Researcher: How does the starting nanobody sit on its target, an AIG2-like family protein from Varibaculum?

The target sequence is: MSTRYLPLFVYGTLKLGSRGFGSSLKAAVTEFAPAYLREASLYIGASYPMAIRSIGGTGIVGQILLVEQRLFEETLEELDEYEGYLGEGEPNNMYTRQIVRVEVFPDEDSTWEGPTQDVRAYAYMASADSFRENRGELVLSPSGDWENHEEEWEELSPSLEDTEDPNVDERFADDEDELDR

The starting design is: QVQLVESGGGLVQAGGSLRLSCAASRRTFLILSMAWFRQAPGKEREFVAKIKFGDSSTTYGDSVKGRFTISRDKGKNTVYLQMDSLKPEDTAVYYCAARYITDTSGEFYYGYYWGQGTQVTVSS

Structure prediction before any mutation:
Amino acid sequence: MSTRYLPLFVYGTLKLGSRGFGSSLKAAVTEFAPAYLREASLYIGASYPMAIRSIGGTGIVGQILLVEQRLFEETLEELDEYEGYLGEGEPNNMYTRQIVRVEVFPDEDSTWEGPTQDVRAYAYMASADSFRENRGELVLSPSGDWENHEEEWEELSPSLEDTEDPNVDERFADDEDELDR
Amino acid sequence: QVQLVESGGGLVQAGGSLRLSCAASRRTFLILSMAWFRQAPGKEREFVAKIKFGDSSTTYGDSVKGRFTISRDKGKNTVYLQMDSLKPEDTAVYYCAARYITDTSGEFYYGYYWGQGTQVTVSS
Repeated sequence: MSTRYLPLFVYGTLKLGSRGFGSSLKAAVTEFAPAYLREASLYIGASYPMAIRSIGGTGIVGQILLVEQRLFEETLEELDEYEGYLGEGEPNNMYTRQIVRVEVFPDEDSTWEGPTQDVRAYAYMASADSFRENRGELVLSPSGDWENHEEEWEELSPSLEDTEDPNVDERFADDEDELDR
Repeated sequence: QVQLVESGGGLVQAGGSLRLSCAASRRTFLILSMAWFRQAPGKEREFVAKIKFGDSSTTYGDSVKGRFTISRDKGKNTVYLQMDSLKPEDTAVYYCAARYITDTSGEFYYGYYWGQGTQVTVSS
């Protein structure tokens, strides 16, 4: 079954200019725009983020990337490998590739008066098992924005010594719910 | 629905300058980038310049690099093409194009909208 052609929502190391945004992804991306994922929470570690769906979460700041259609399937295969996505239902997934709805806007200018657009996009969200396994090494990002991770990590990570029993948010939306597709 | 209106074309002597403008309707779908193309009589349409709205990055065709500059008004769907050091071979109809995105009723679309064009004529 062929993969549905959609843009990508990226919020961490795959963002434009980040370490995962390599030359092959740069060559494949034709357009991008700022975007925001509602009902989600960003958790940060020393060097990596984990995004989870979270009813009532503060949201996650990111970008959509439009991939050239002829390169789309190849690009997803490379990203699946980068994100440790082994396939739907696989028990050892680090992240799962999910379809999410994001709000897209043309730039960060607060004077923008034109429309925004809700768009479906693929996103790599932490698997429930991977998140629970790593929870003791993560802090909740107050901003929901990976661009702030170094400052937030420095400020918040000392508290991990006191919170080794992670409080998993029971409001997690199951990211494997295919009904939204 | 996008309506693109180009303006600023005209007649200019070689070595001169012109500034083209293109504005998109405020009721339009989300615009991700805007670009200029041109078509001279008897030739295929040629890419001139593009600006991506997300980071304001720009790309130019080889024949205009260093002479033309694309820019936009931040927060608006208006782009400009500053054309300096014009040559007779720059004579063409210049078209504005906008790359848009929409997702309606579970159907994702993106494509280009095209303007009607504006004539630029560079006399020797």

Modeller: Binder S33, K50 and R99 make polar contacts with target E31, on a strand, while CDR2 rests against neighboring target F32. In CDR1, L30 lies against target V104, F105, P106 and Q117. CDR3 reaches target R120 through D103, and target Y5 through F108 and Y110. Numbering is sequential along each chain, without an antibody scheme. All structures and binding effects here are computed estimates, untested by experiment.

Researcher: Is changing the binder's D to P at position 103 deleterious to binding?

Modeller: Yes, it is predicted to be. Binder D103 forms a salt bridge with target R120 and a hydrogen bond to its backbone. A proline side chain can supply neither, which may be why the mutant cannot be placed reliably.

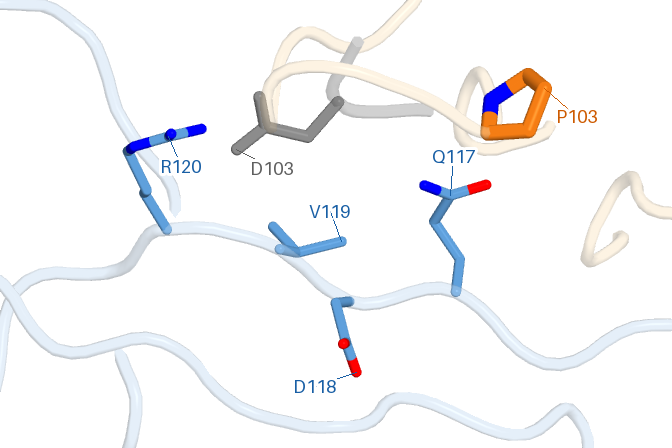
D to P at position 103, overlaid on the earlier pose, with the old side chain gray, the new one orange and target Q117 through R120 blue. Here and below, any dashes link polar atoms that lie close in one sampled model; a bond that most other predictions lack is treated as absent in the text.

Researcher: Up, down or flat: how does S to N at position 33 affect binding?

Modeller: Down, by prediction. This CDR1 serine hydrogen-bonds to target E31, and with asparagine no dependable arrangement emerges. The longer amide may not fit where the hydroxyl does.

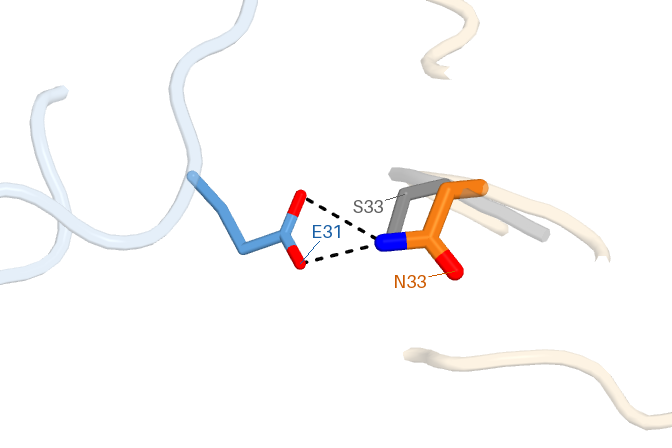
S to N at position 33, beside target E31.

Researcher: What does D to W at position 103 do to binding?

Modeller: It is expected to weaken it. The mutant's placement is uncertain. Tryptophan, like proline, removes the charge that pairs with target R120, suggesting that bulk cannot replace that pairing.

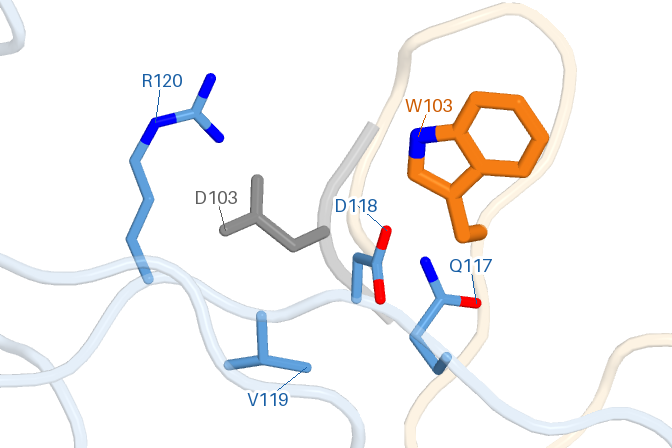
D to W at position 103, overlaid on the earlier pose near target V119 and R120.

Researcher: In which direction does T to E at position 102 shift affinity?

Modeller: Neither; predicted affinity is about unchanged, so the starting design remains the current lead. This CDR3 threonine hydrogen-bonds to target Q117, which glutamate only grazes. That bond seems to contribute little.

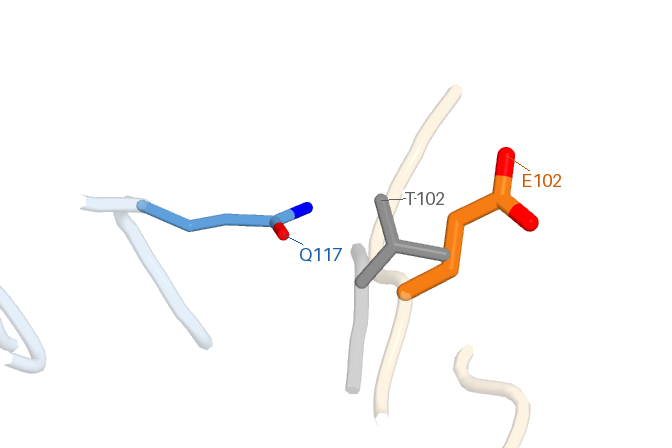
T to E at position 102, beside target Q117.

Researcher: What is the impact of D to Y at position 55 on binding strength?

Modeller: Computed strength increases, and this mutant becomes the current lead. In CDR2, aspartate meets only target F32. Tyrosine also reaches target A33, P34, Q63 and E108, hydrogen-bonding to Q63, so its ring probably helps by covering more surface. Binder G54 also gains a backbone hydrogen bond with target P106, and binder F108 replaces L32 against target L66.

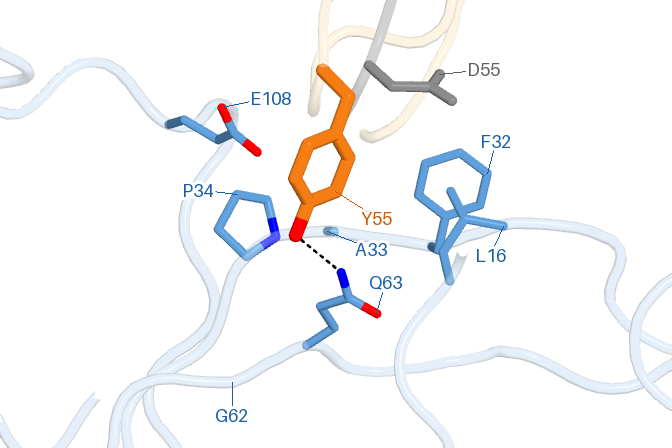
D to Y at position 55, among target F32, P34, Q63 and E108.

Researcher: Is K to F at position 52 deleterious?

Modeller: No, it is predicted to be advantageous, and it joins Y55 in the current lead. Lysine contacts target F32, whereas phenylalanine lies against both E31 and F32, and binder S57 now meets F32 too. A nonpolar side chain plausibly suits this aromatic patch better than a charged one.

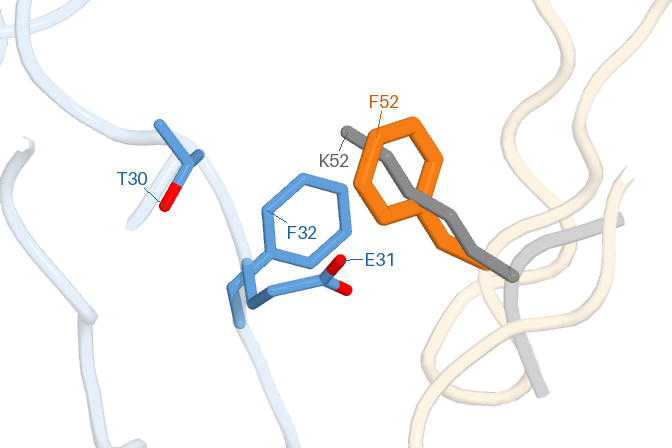
K to F at position 52, with target T30, E31 and F32.

Researcher: Up, down or flat for Y to D at position 55?

Modeller: Down, in the predictions, so tyrosine stays. Aspartate keeps only target F32, giving up the wider contact and the bond to target Q63, while binder S57 loses its contact. Binder F52 apparently cannot compensate.

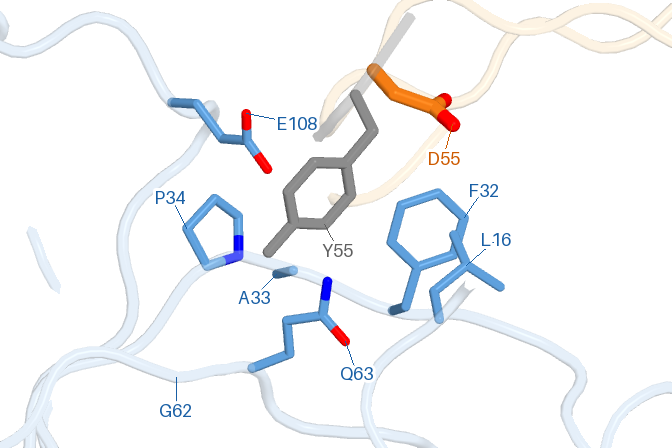
Y to D at position 55, among target F32, P34, Q63 and E108.

Researcher: What do L to I at position 30 and G to A at position 54 do together?

Modeller: They strengthen modelled binding, and both enter the current lead. Binder I30 keeps target P106 and Q117, trading V104 and F105 for T116. Binder A54 nestles against target P34 and D107, replacing glycine's backbone bond to P106. Binder Y55 leaves target A33 but gains a backbone hydrogen bond to E108. The fit may be snugger, though neither change can be credited alone.

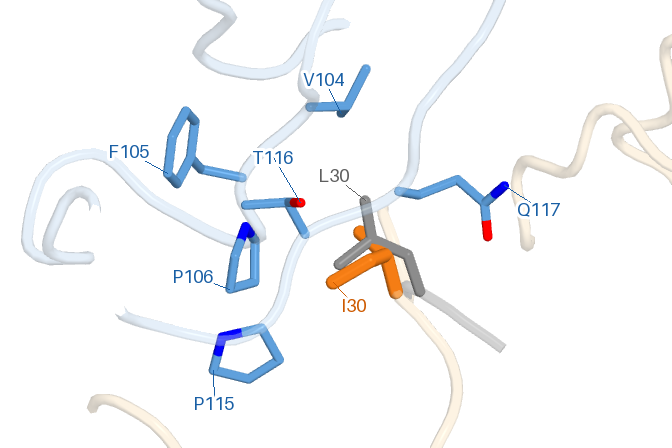
L to I at position 30, near target P106, T116 and Q117.

Researcher: Which way does affinity shift with F to Y at position 52 plus R to N at position 99?

Modeller: Neither way appreciably, by prediction, and the current lead stands. Binder Y52 adds a hydrogen bond to the backbone of target T30, while N99 in CDR3 touches target E31 without arginine's salt bridge. The effects could cancel, or both could be small.

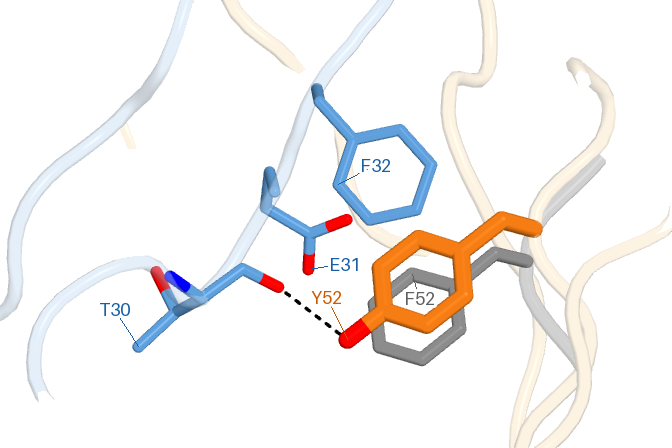
F to Y at position 52, with target T30, E31 and F32.

Researcher: What is the impact of L to D at position 32 with Y to F at position 110?

Modeller: Predicted binding strength decreases sharply, and the mutant has no trustworthy placement. Binder L32 lies against target E31, so aspartate could bring like charges together. Binder Y110 contacts target Y5 and L66, and phenylalanine lacks the hydroxyl for a hydrogen bond to Y5. Either change or both could be responsible.

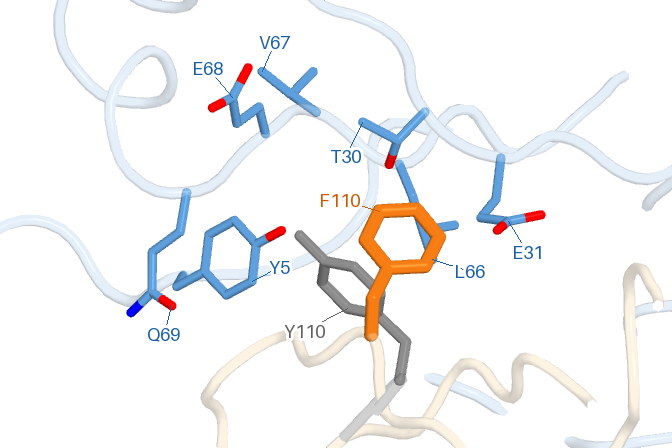
Y to F at position 110, overlaid on the earlier pose near target Y5, E31 and L66.

Researcher: Is A to N at position 54 deleterious?

Modeller: Yes, strongly so in the predictions. Asparagine keeps target P34, leaves D107 and reaches F32 and A33, hydrogen-bonding to the F32 backbone. However, binder Y55 loses target P34, and target R120 loses both its salt bridge with binder D103 and its hydrogen bond with the binder's G106 backbone. Accommodating the larger side chain may shift the nanobody at CDR3's expense.

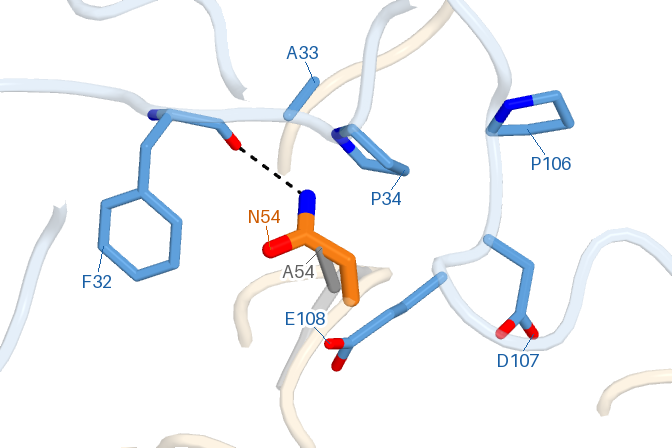
A to N at position 54, near target F32, A33, P34 and D107.

Researcher: Up, down or flat for T to L at position 102?

Modeller: Flat, as computed, so threonine stays. In the current lead it only brushes target Q117, as does leucine. Binder G106 loses its backbone bond to target R120 without evident cost.

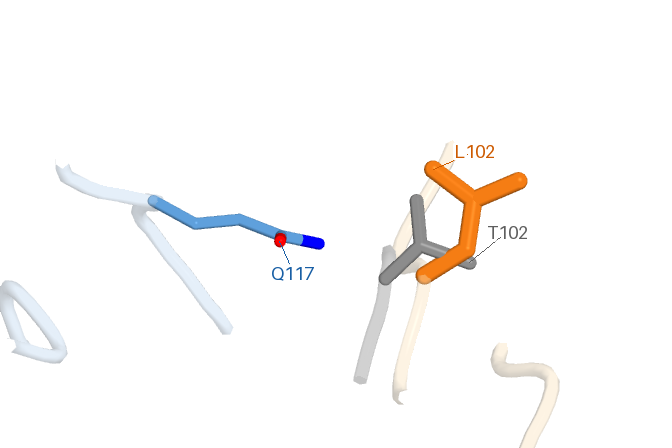
T to L at position 102, beside target Q117.

Researcher: What does I to F at position 30 do?

Modeller: Nothing notable; predicted binding holds steady, and isoleucine stays. The ring keeps target P106, T116 and Q117 and adds V104 and F105. Those added contacts do not explain the lack of gain.

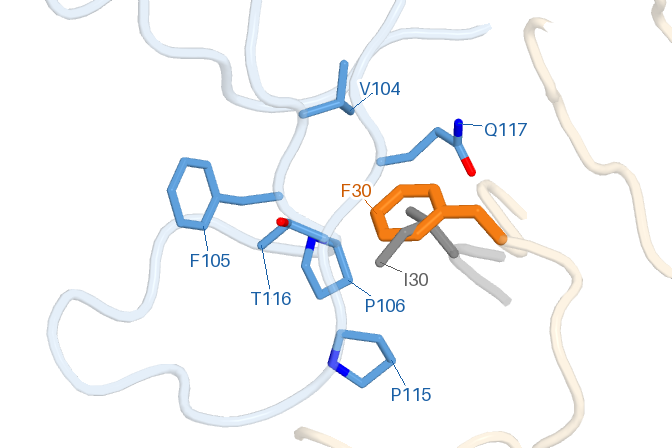
I to F at position 30, near target V104, F105, P106 and Q117.

Researcher: In which direction does F to M at position 52 move affinity?

Modeller: Neither; expected affinity is much the same, and phenylalanine stays. Methionine also covers target E31 and F32, although neighboring CDR2 contacts rearrange. Nonpolar contact may matter more here than an aromatic ring.

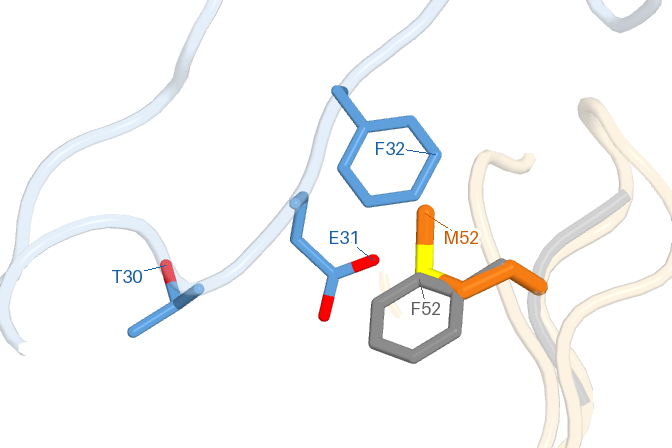
F to M at position 52, with target T30, E31 and F32.

Researcher: What is the impact of R to S at position 99?

Modeller: Modelled binding strength increases, making this the current lead. Serine replaces the salt bridge to target E31 with a hydrogen bond. Binder Y110 gains its own bond to E31, and binder I30 reaches target V104 and F105. A small hydroxyl may let surrounding groups settle closer. Asparagine, tried only alongside another change, shows no such gain.

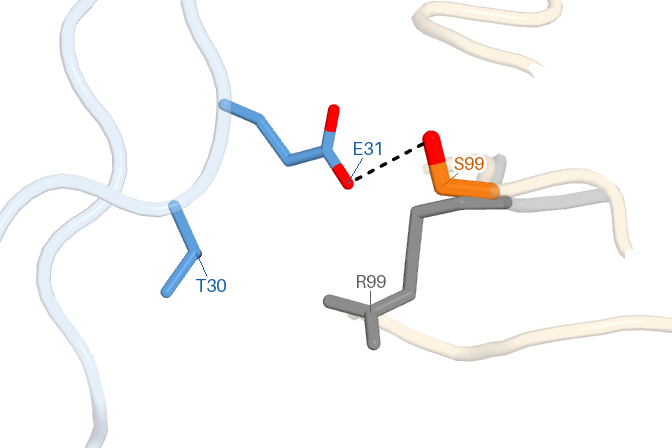
R to S at position 99, beside target T30 and E31.

Researcher: Is F to G at position 53 with G to L at position 106 deleterious?

Modeller: Yes, by prediction, and the current lead stands. Either residue at binder position 53 only skims the target loop around P106 and D107. Binder L106 lacks glycine's backbone bond to target R120. New contacts form with target W112 and E113, but binder Y110 and Y112 lose hydrogen bonds to target T30 and E31, respectively. The interface may be shifting, with neither change separately to blame.

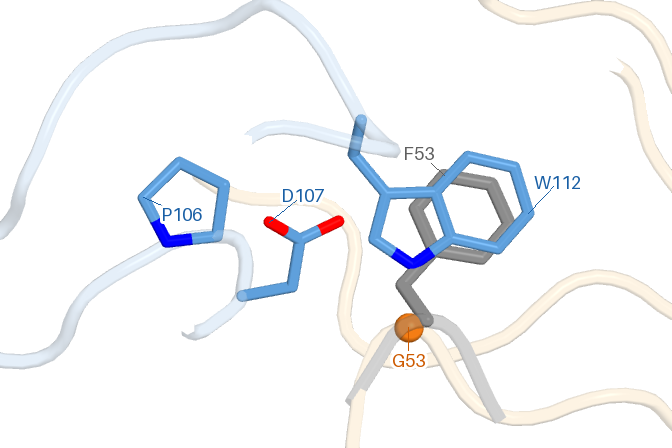
F to G at position 53, near target P106, D107 and W112.

Researcher: Which design is best overall?

Modeller: The one carrying I30, F52, A54, Y55 and S99, which is predicted to bind far better than the start, with a confidently modelled interface.

Its sequence is: QVQLVESGGGLVQAGGSLRLSCAASRRTFIILSMAWFRQAPGKEREFVAKIFFAYSSTTYGDSVKGRFTISRDKGKNTVYLQMDSLKPEDTAVYYCAASYITDTSGEFYYGYYWGQGTQVTVSS

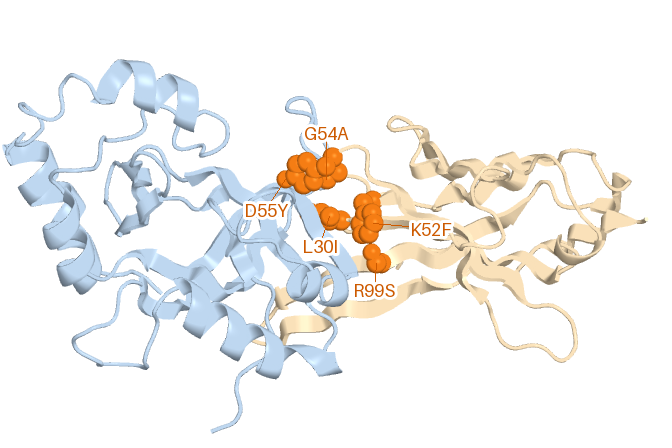
The whole final complex, with the target pale blue, the binder pale orange and side chains that differ from the start as orange spheres.

Researcher: What does this target want from a binder?

Modeller: The predictions favor surrounding target E31 with polar partners: small serines at binder positions 33 and 99, lysine at 50, and tyrosines at 110 and 112. Around target F32 and P34, they favor a nonpolar residue at binder position 52, a small one at 54 and tyrosine at 55. Binder D103 supplies the charge for target R120, while hydrophobic residues at binder positions 30 and 108 cover the patches around target P106 and Y5. Binder position 102 tolerates both replacements tried.

They disfavor proline or tryptophan at binder position 103, asparagine at 33 or 54, aspartate at 55, and the binder pairs D32 with F110 and G53 with L106. An added contact is best judged by what happens across the rest of the interface.